An arginine, the very last residue of the target chain, lay at the edge of a binding site otherwise rich in leucines. The target was a helix-turn-helix domain-containing protein from an unclassified Polaromonas, and the binder was a three-helix minibinder of 71 residues. All structures and effects on binding described here came from prediction, not from experiment.

Target sequence: MSTLWVYQRIGMQHRKKAENFETLGKRLGQVIAKQRKARGLTQDDLAGLVEVDPVTVSRFERGTSVPSLQRLFVVAQALEVSVGELLAETSPLPGDSAPRLATLLKGLRTTDQQLLMDIAELLQKR

Starting binder sequence: DDDDDDDDDDARNLMILLIVRMMLDAFKSEFEEEFNEEESEEFKEEMYEIFVKYNPRLAEAIKMFADEYFS

Here is the predicted structure of the unmutated complex.
Amino acid sequence: MSTLWVYQRIGMQHRKKAENFETLGKRLGQVIAKQRKARGLTQDDLAGLVEVDPVTVSRFERGTSVPSLQRLFVVAQALEVSVGELLAETSPLPGDSAPRLATLLKGLRTTDQQLLMDIAELLQKR
Amino acid sequence: DDDDDDDDDDARNLMILLIVRMMLDAFKSEFEEEFNEEESEEFKEEMYEIFVKYNPRLAEAIKMFADEYFS
């Protein structure tokens, strides 16, 4: 009951697209590529800054390999943005409906679902 | 978990972070209020404790994210 408010609020964002893990990874990659190009960097340049092979950067940008969160922070630092800015440009969850959130949660482990519910309850206390 | 299949964990961890950000954004939008400094520090500490309990591999990442989000 204390978390229903969060579900309803997410649903009120009126998103049109259904989301899944693969789609989000591809969207994050597109944002990385956009930010890299905005800085005038080649994939080789970014790879040097992040200390990975250029093939790895290409895979991140195509969404065929998902960077660890620690590596994502290194990528963000190299692009002179925050991880929060990268995520904000990555398309957020679709639509203003609890079924959309429930669908995304089904891809998470039970402990991750409990974690998110505890975060929701923490927000509700405020 | 117990396995060495961390590639799947990276995708899940990305999703968790995205969901947390959306929850925070939705909270701010619904109440049109922002956390003051004291409230944000308390929230960051409590959120960190939740991550330590359920998904400790993410605890450092969420701490860095929260510092950015509430800065």
């Amino acid at each position: 009951m204390s978390t229903l408010w969060v579900y309803q609020r997410i649903g009120m964002q009126h998103r049109k697209k259904a989301e899944n893990f693969e789609t989000l990874g591809k969207r994050l990659g597109q944002v990385i590529a956009k930010q890299r190009k905005a800085r005038g960097l080649t994939q080789d340049d970014l790879a040097g800054l992040v200390e990975v092979d250029p093939v790895t950067v290409s895979r991140f940008e195509r969404g065929t390999s998902v960077p660890s969160l620690q590596r994502l922070f290194v990528v963000a630092q190299a692009l002179e943005v925050s991880v929060g800015e990268l995520l904000a440009e990555t398309s957020p969850l679709p639509g203003d409906s609890a079924p959309r959130l429930a669908t995304l949660l089904k891809g998470l482990r039970t402990t991750d679902q409990q974690l998110l519910m505890d975060i929701a309850e923490l927000l509700q206390k405020r | 978990d117990d396995d060495d299949d961390d590639d799947d964990d990276d995708a899940r961890n990305l999703m968790i972070l995205l969901i947390v950000r959306m929850m925070l954004d939705a909270f701010k939008s619904e109440f049109e209020e922002e956390f003051n400094e004291e409230e944000s520090e308390e929230f960051k500490e409590e959120m960190y404790e939740i991550f330590v309990k359920y998904n400790p591999r993410l605890a450092e990442a969420i701490k860095m994210f929260a510092d950015e989000y509430f800065s």

Each round made replacements in the parent sequence, meaning the best binder up to that point, and was judged against it.

Round 1 assessed Phe43→Met, which was predicted to bind as strongly as the parent sequence. In the binder's second helix, methionine lay against the target's Leu122 and Leu123 just as phenylalanine had, suggesting that this patch did not require a ring. The replacement was not kept.

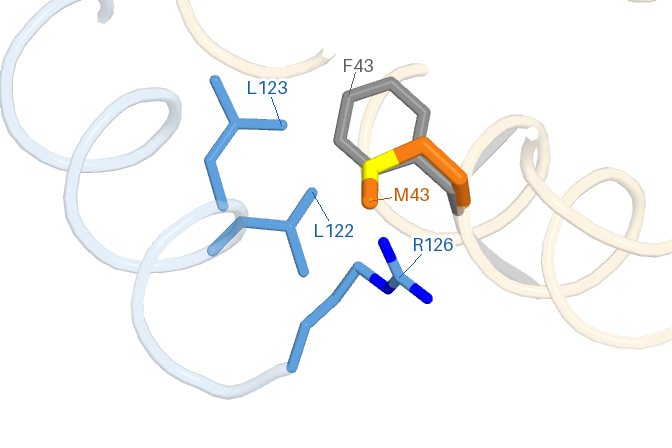
Phe43→Met beside target Leu122, Leu123 and Arg126, with the old side chain gray, the new one orange and target residues blue. Dashes in these pictures mark polar contacts in a single prediction; only those that persist from model to model count as bonds in the text.

In round 2, Tyr54→Asp/Ala61→Glu weakened predicted binding and was dropped. Tyr54, in the second helix, had covered the target's Gln114, Leu115 and Asp118 and hydrogen-bonded to the last of these. The short aspartate only grazed Leu115, and probably sat poorly near another acid. Glu61, in the third helix, kept alanine's contact with target Leu69. The tyrosine seemed the likelier loss, though the pair was not separated.

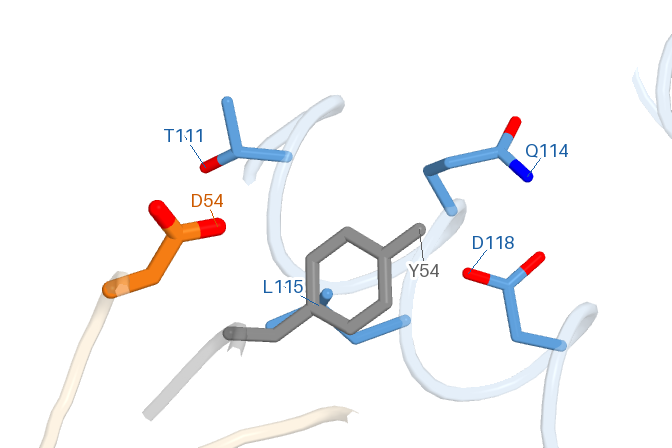
Tyr54→Asp with target Thr111, Gln114, Leu115 and Asp118.

When Asp10→Asn was introduced in round 3, the modelled complex was tighter. Early in the first helix, aspartate had rested on the target's Val66 and Ser68. Asparagine kept both, added Pro67 and hydrogen-bonded to the Val66 backbone. An amide can donate a hydrogen bond where a carboxylate cannot, which plausibly explained the gain. This variant became the parent sequence.

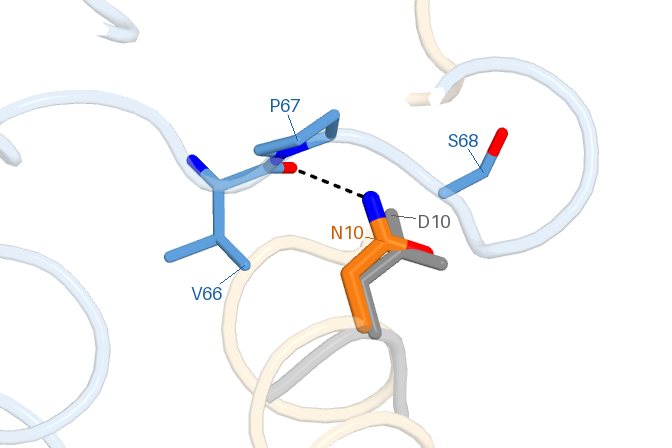
Asp10→Asn along target Val66, Pro67 and Ser68.

Round 4 revisited Phe43→Met, and the variant was computed to be as good a binder as the new parent sequence. Methionine again took over the contacts with target Leu122 and Leu123, while the binder's Met23 lost touch with Leu123. The parent sequence stayed.

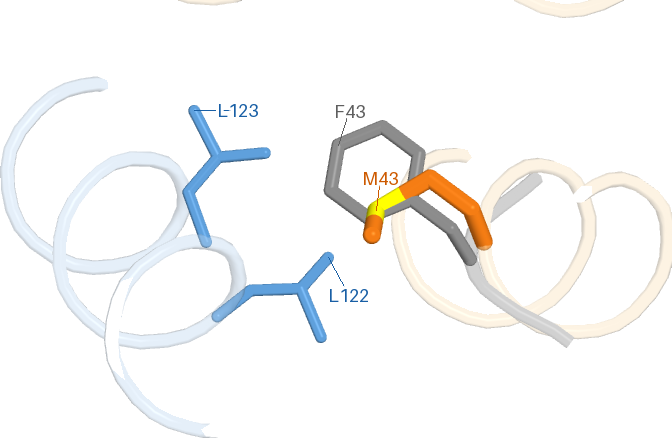
Phe43→Met against target Leu122 and Leu123.

Round 5 examined Phe27→Tyr/Lys53→Arg, which was expected to bind about as strongly as the parent sequence. Tyr27, in the first helix, retained the target's Leu123 and Arg126, reached Trp5 and added a hydrogen bond to Arg126. Arg53, in the second helix, formed a salt bridge with target Asp118, which lysine had only brushed. These polar links may have done little more than replace interactions with water. Neither replacement was kept.

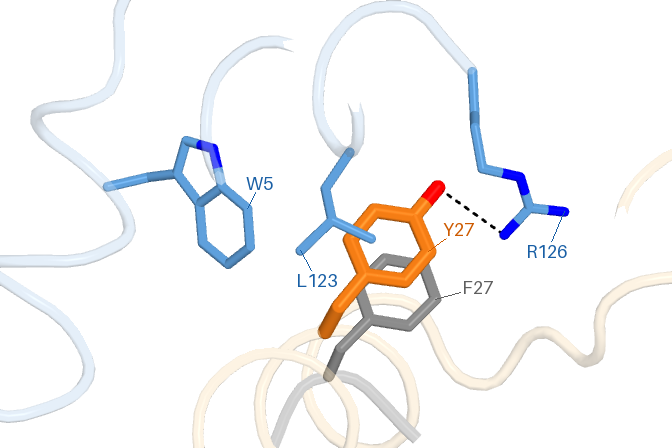
Phe27→Tyr near target Trp5, Leu123 and Arg126.

In round 6, Ile19→Leu weakened modelled binding and was discarded. From the middle of the first helix, isoleucine had touched the target's Leu101, Leu104 and Leu116, whereas leucine held only Leu116. The two are isomers, so the position of the branch apparently decided the fit.

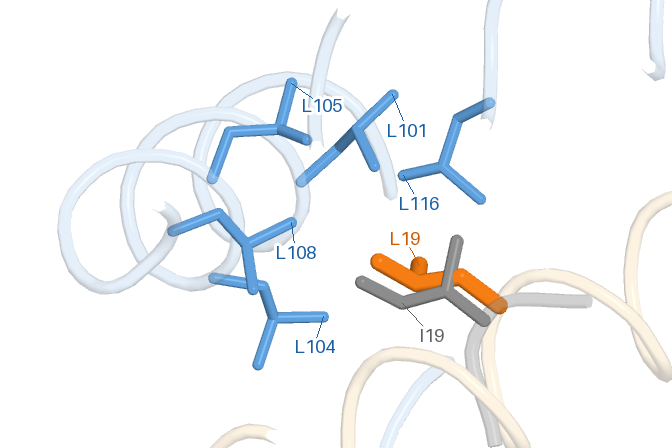
Ile19→Leu among target Leu101, Leu104, Leu105, Leu108 and Leu116.

With Arg12→Trp/Leu14→Asn in the first helix, the predicted complex of round 7 was far weaker. Arg12 had sat near the like charge of target Arg109. Tryptophan removed that pairing, spread over the target's Phe21, Gly107, Leu108 and Arg109, and hydrogen-bonded to Asp112. Leu14, however, had nestled among target Leu24, Leu28, Leu69 and Leu87, and asparagine traded them all for a hydrogen bond to the Pro67 backbone. Emptying that oily pocket was a plausible but unisolated cause. The pair was dropped.

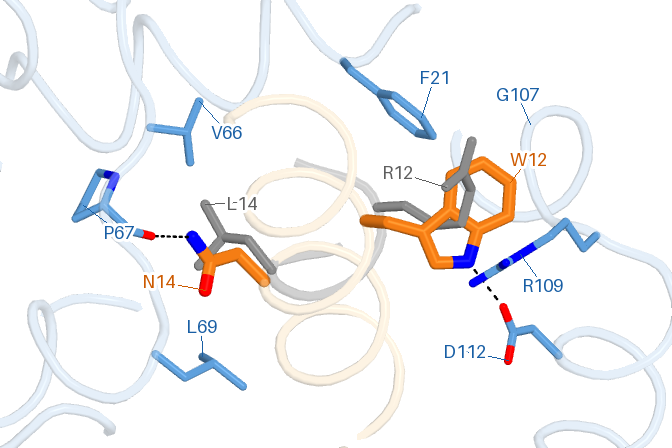
Arg12→Trp/Leu14→Asn with target Phe21, Val66, Pro67, Leu69, Gly107, Arg109 and Asp112.

The Phe35→Leu variant of round 8 was predicted to be as good a binder as the parent sequence. This loop residue gave up its contact with target Arg126, whose salt bridge shifted from the binder's Glu39 to Glu46. The phenylalanine contact appeared dispensable, and the parent sequence stood.

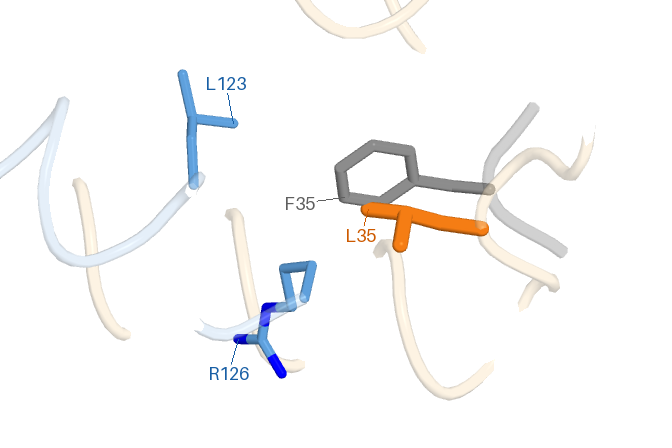
Phe35→Leu near target Leu123 and Arg126.

Round 9 assessed Ala11→Met/Met23→Leu, which was computed to bind more strongly than the parent sequence. Both lay in the first helix. Met11 kept alanine's contacts with target Phe21 and Val66 and extended to Leu24. Leu23 held only target Ile119, where methionine had also reached Leu116, Ala120 and Leu123. Nearby, the binder's Leu18 gained target Leu24 and its Met22 gained Leu101, although other contacts were lost. The helix may have settled better overall, but neither replacement could be credited alone. Both were carried forward.

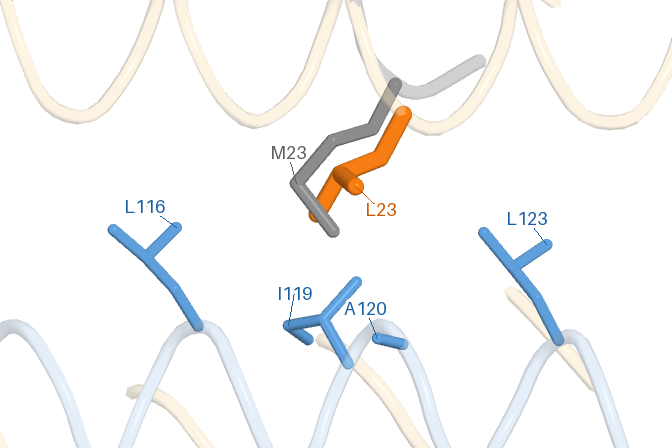
Met23→Leu facing target Leu116, Ile119, Ala120 and Leu123.

In round 10, Leu23→Val weakened predicted binding, so leucine stayed. Valine lost the target's Ile119 and only skimmed Leu123, and the binder's Met22 slipped off target Leu101. Valine was probably too short for a gap that both leucine and methionine had spanned.

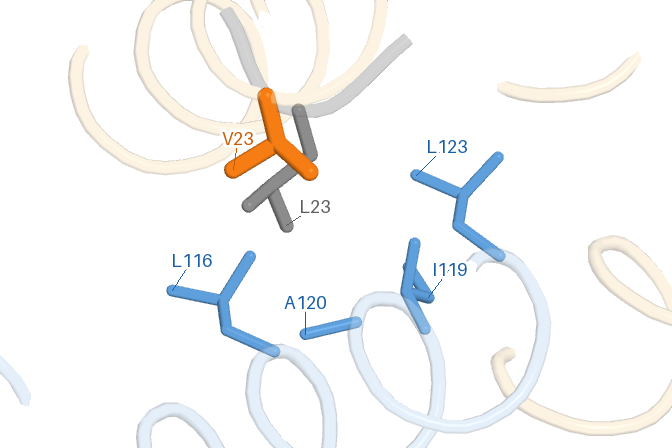
Leu23→Val facing target Leu116, Ile119, Ala120 and Leu123.

When Arg21→Tyr/Phe43→Met was introduced in round 11, the computed complex was tighter. In the first helix, Arg21 had touched target Leu87 and hydrogen-bonded to the Ser91 backbone. Tyrosine gave up that bond and lay across Leu87 and Ala88, a nonpolar surface suited to a ring. Met43 preserved the contacts with target Leu122 and Leu123. Its neutral showing in earlier backgrounds pointed toward the tyrosine, which was not tried alone. Both entered the parent sequence.

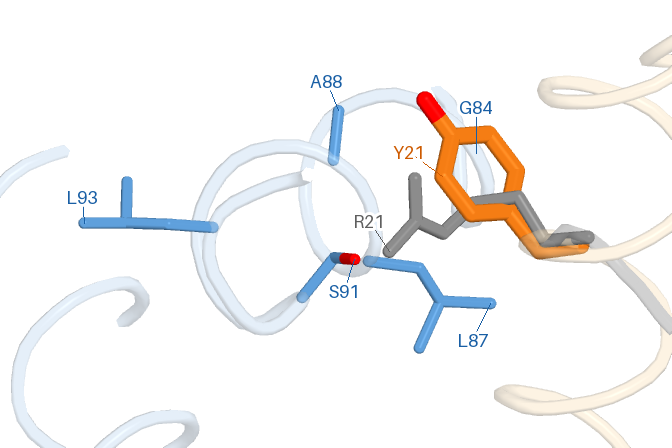
Arg21→Tyr with target Gly84, Leu87, Ala88, Ser91 and Leu93.

The Met47→Leu variant of round 12 was modelled as a worse binder than the parent sequence and was set aside. Either side chain met target Ile119 from the second helix, so the contacts did not explain the decline.

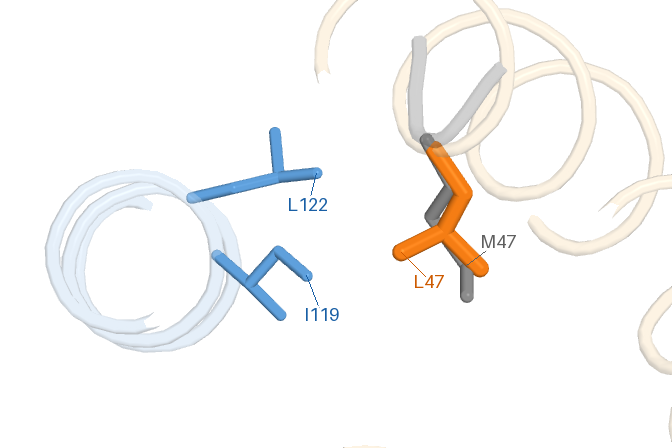
Met47→Leu beside target Ile119 and Leu122.

Round 13 examined Met11→Arg/Phe65→Val, which was predicted to bind much less strongly than the parent sequence. Arg11 left the target's Phe21 for Val66, bringing a charge to a nonpolar patch. In the third helix, Phe65 had lightly touched target Phe73, Val83, Gly84 and Leu87, while valine made no lasting contact. Either change could have done the damage, and neither was kept.

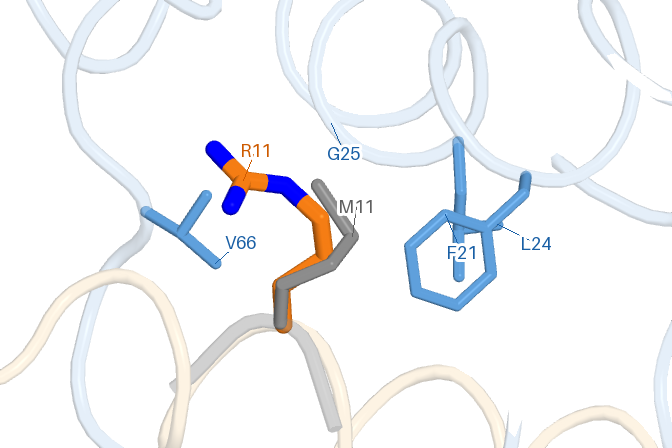
Met11→Arg with target Phe21, Leu24, Gly25 and Val66.

In round 14, Ile50→Trp greatly weakened predicted binding and was dropped. Isoleucine had fitted from the second helix against the target's Leu115, Asp118, Ile119 and Leu122. The tryptophan variant could not be placed reliably, so crowding by its large ring remained only a conjecture.

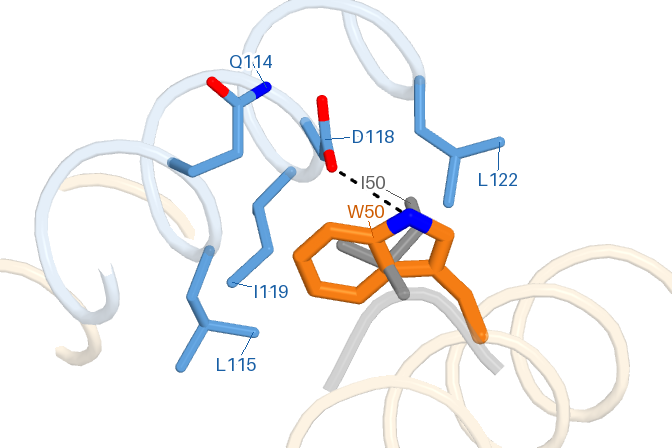
Ile50→Trp with target Gln114, Leu115, Asp118, Ile119 and Leu122.

With Tyr21→Ala/Glu68→Asp, the modelled complex of round 15 was far weaker. Alanine let go of target Leu87 and Ala88. In the third helix, Glu68 had touched target Phe73 and Ser82 and hydrogen-bonded to the Val83 backbone, but the shorter aspartate reached only Ser82. Both positions seemed to have lost reach, in unknown shares of the cost. The pair was discarded.

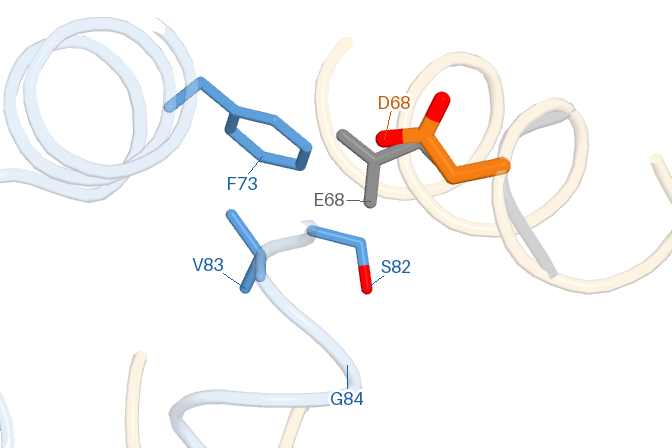
Glu68→Asp near target Phe73, Ser82, Val83 and Gly84.

The Asp25→Lys/Ala61→Ser variant of round 16 was expected to be as good a binder as the parent sequence. Position 25, in the first helix, had no stable target contact with either charge, and serine met target Leu69 as alanine had. With the contacts essentially unaltered, the tie was unsurprising, and the parent sequence remained.

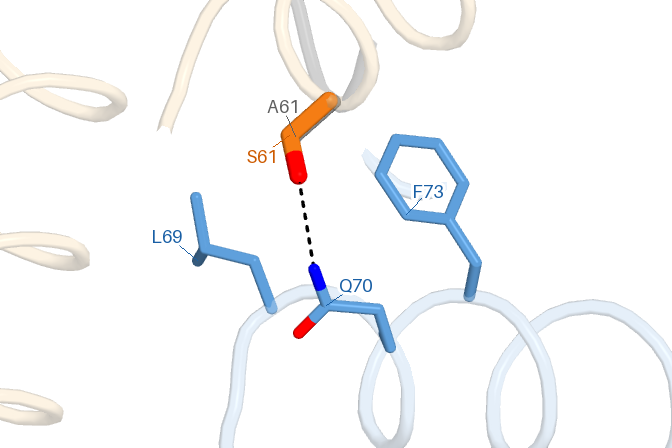
Ala61→Ser beside target Leu69, Gln70 and Phe73.

Round 17 assessed Phe65→Ser, which was computed to bind much less strongly than the parent sequence and was not kept. Of the ring's light contacts, only a graze of target Phe73 survived. Elsewhere, the binder's Ile19, Tyr21 and Ile50 lost target Leu105, Ala88 and Leu115, respectively. Phe65 may therefore have braced the binder's helices or filled space at the interface, which would also fit the valine result in round 13.

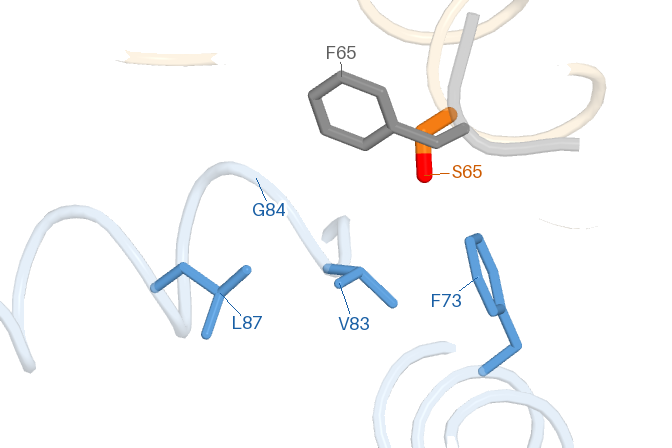
Phe65→Ser with target Phe73, Val83, Gly84 and Leu87.

The best design came from round 11 and carried Asp10→Asn/Ala11→Met/Arg21→Tyr/Met23→Leu/Phe43→Met. It was predicted to bind far better than the start, with a confidently modelled interface.

Final binder sequence: DDDDDDDDDNMRNLMILLIVYMLLDAFKSEFEEEFNEEESEEMKEEMYEIFVKYNPRLAEAIKMFADEYFS

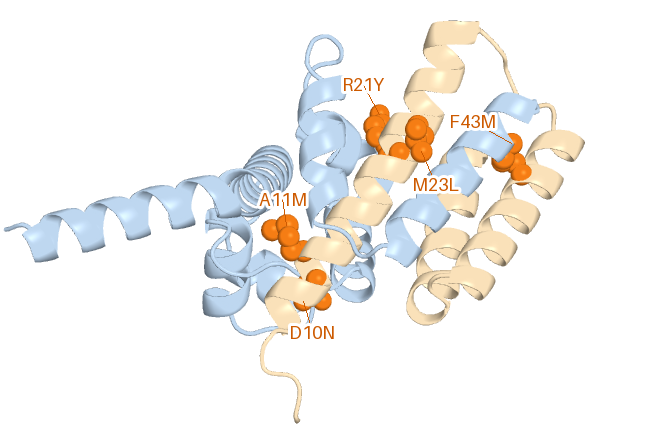
The whole final complex, with the target pale blue, the binder pale orange and side chains that differ from the start as orange spheres.

Overall, the predictions favored well-fitted nonpolar side chains against this target's leucine-rich surface. In the binder's first helix, that meant isoleucine at 19 and enough length at 23 to reach target Ile119, with Met11, Leu14 and Tyr21 supported by paired replacements only. The second helix did best with Met47, Ile50 and probably Tyr54, while position 43 accepted methionine or phenylalanine. The third needed the bulky Phe65 despite its light contacts. The polar groups in the favored design included Asn10 and, less certainly, Glu68, both bonded to target backbone. Extra polar links to target Arg126 and Asp118 brought no predicted gain. The changes to avoid were shortening the well-packed side chains or making them polar, putting tryptophan at 50, and treating leucine as interchangeable with Ile19 or Met47.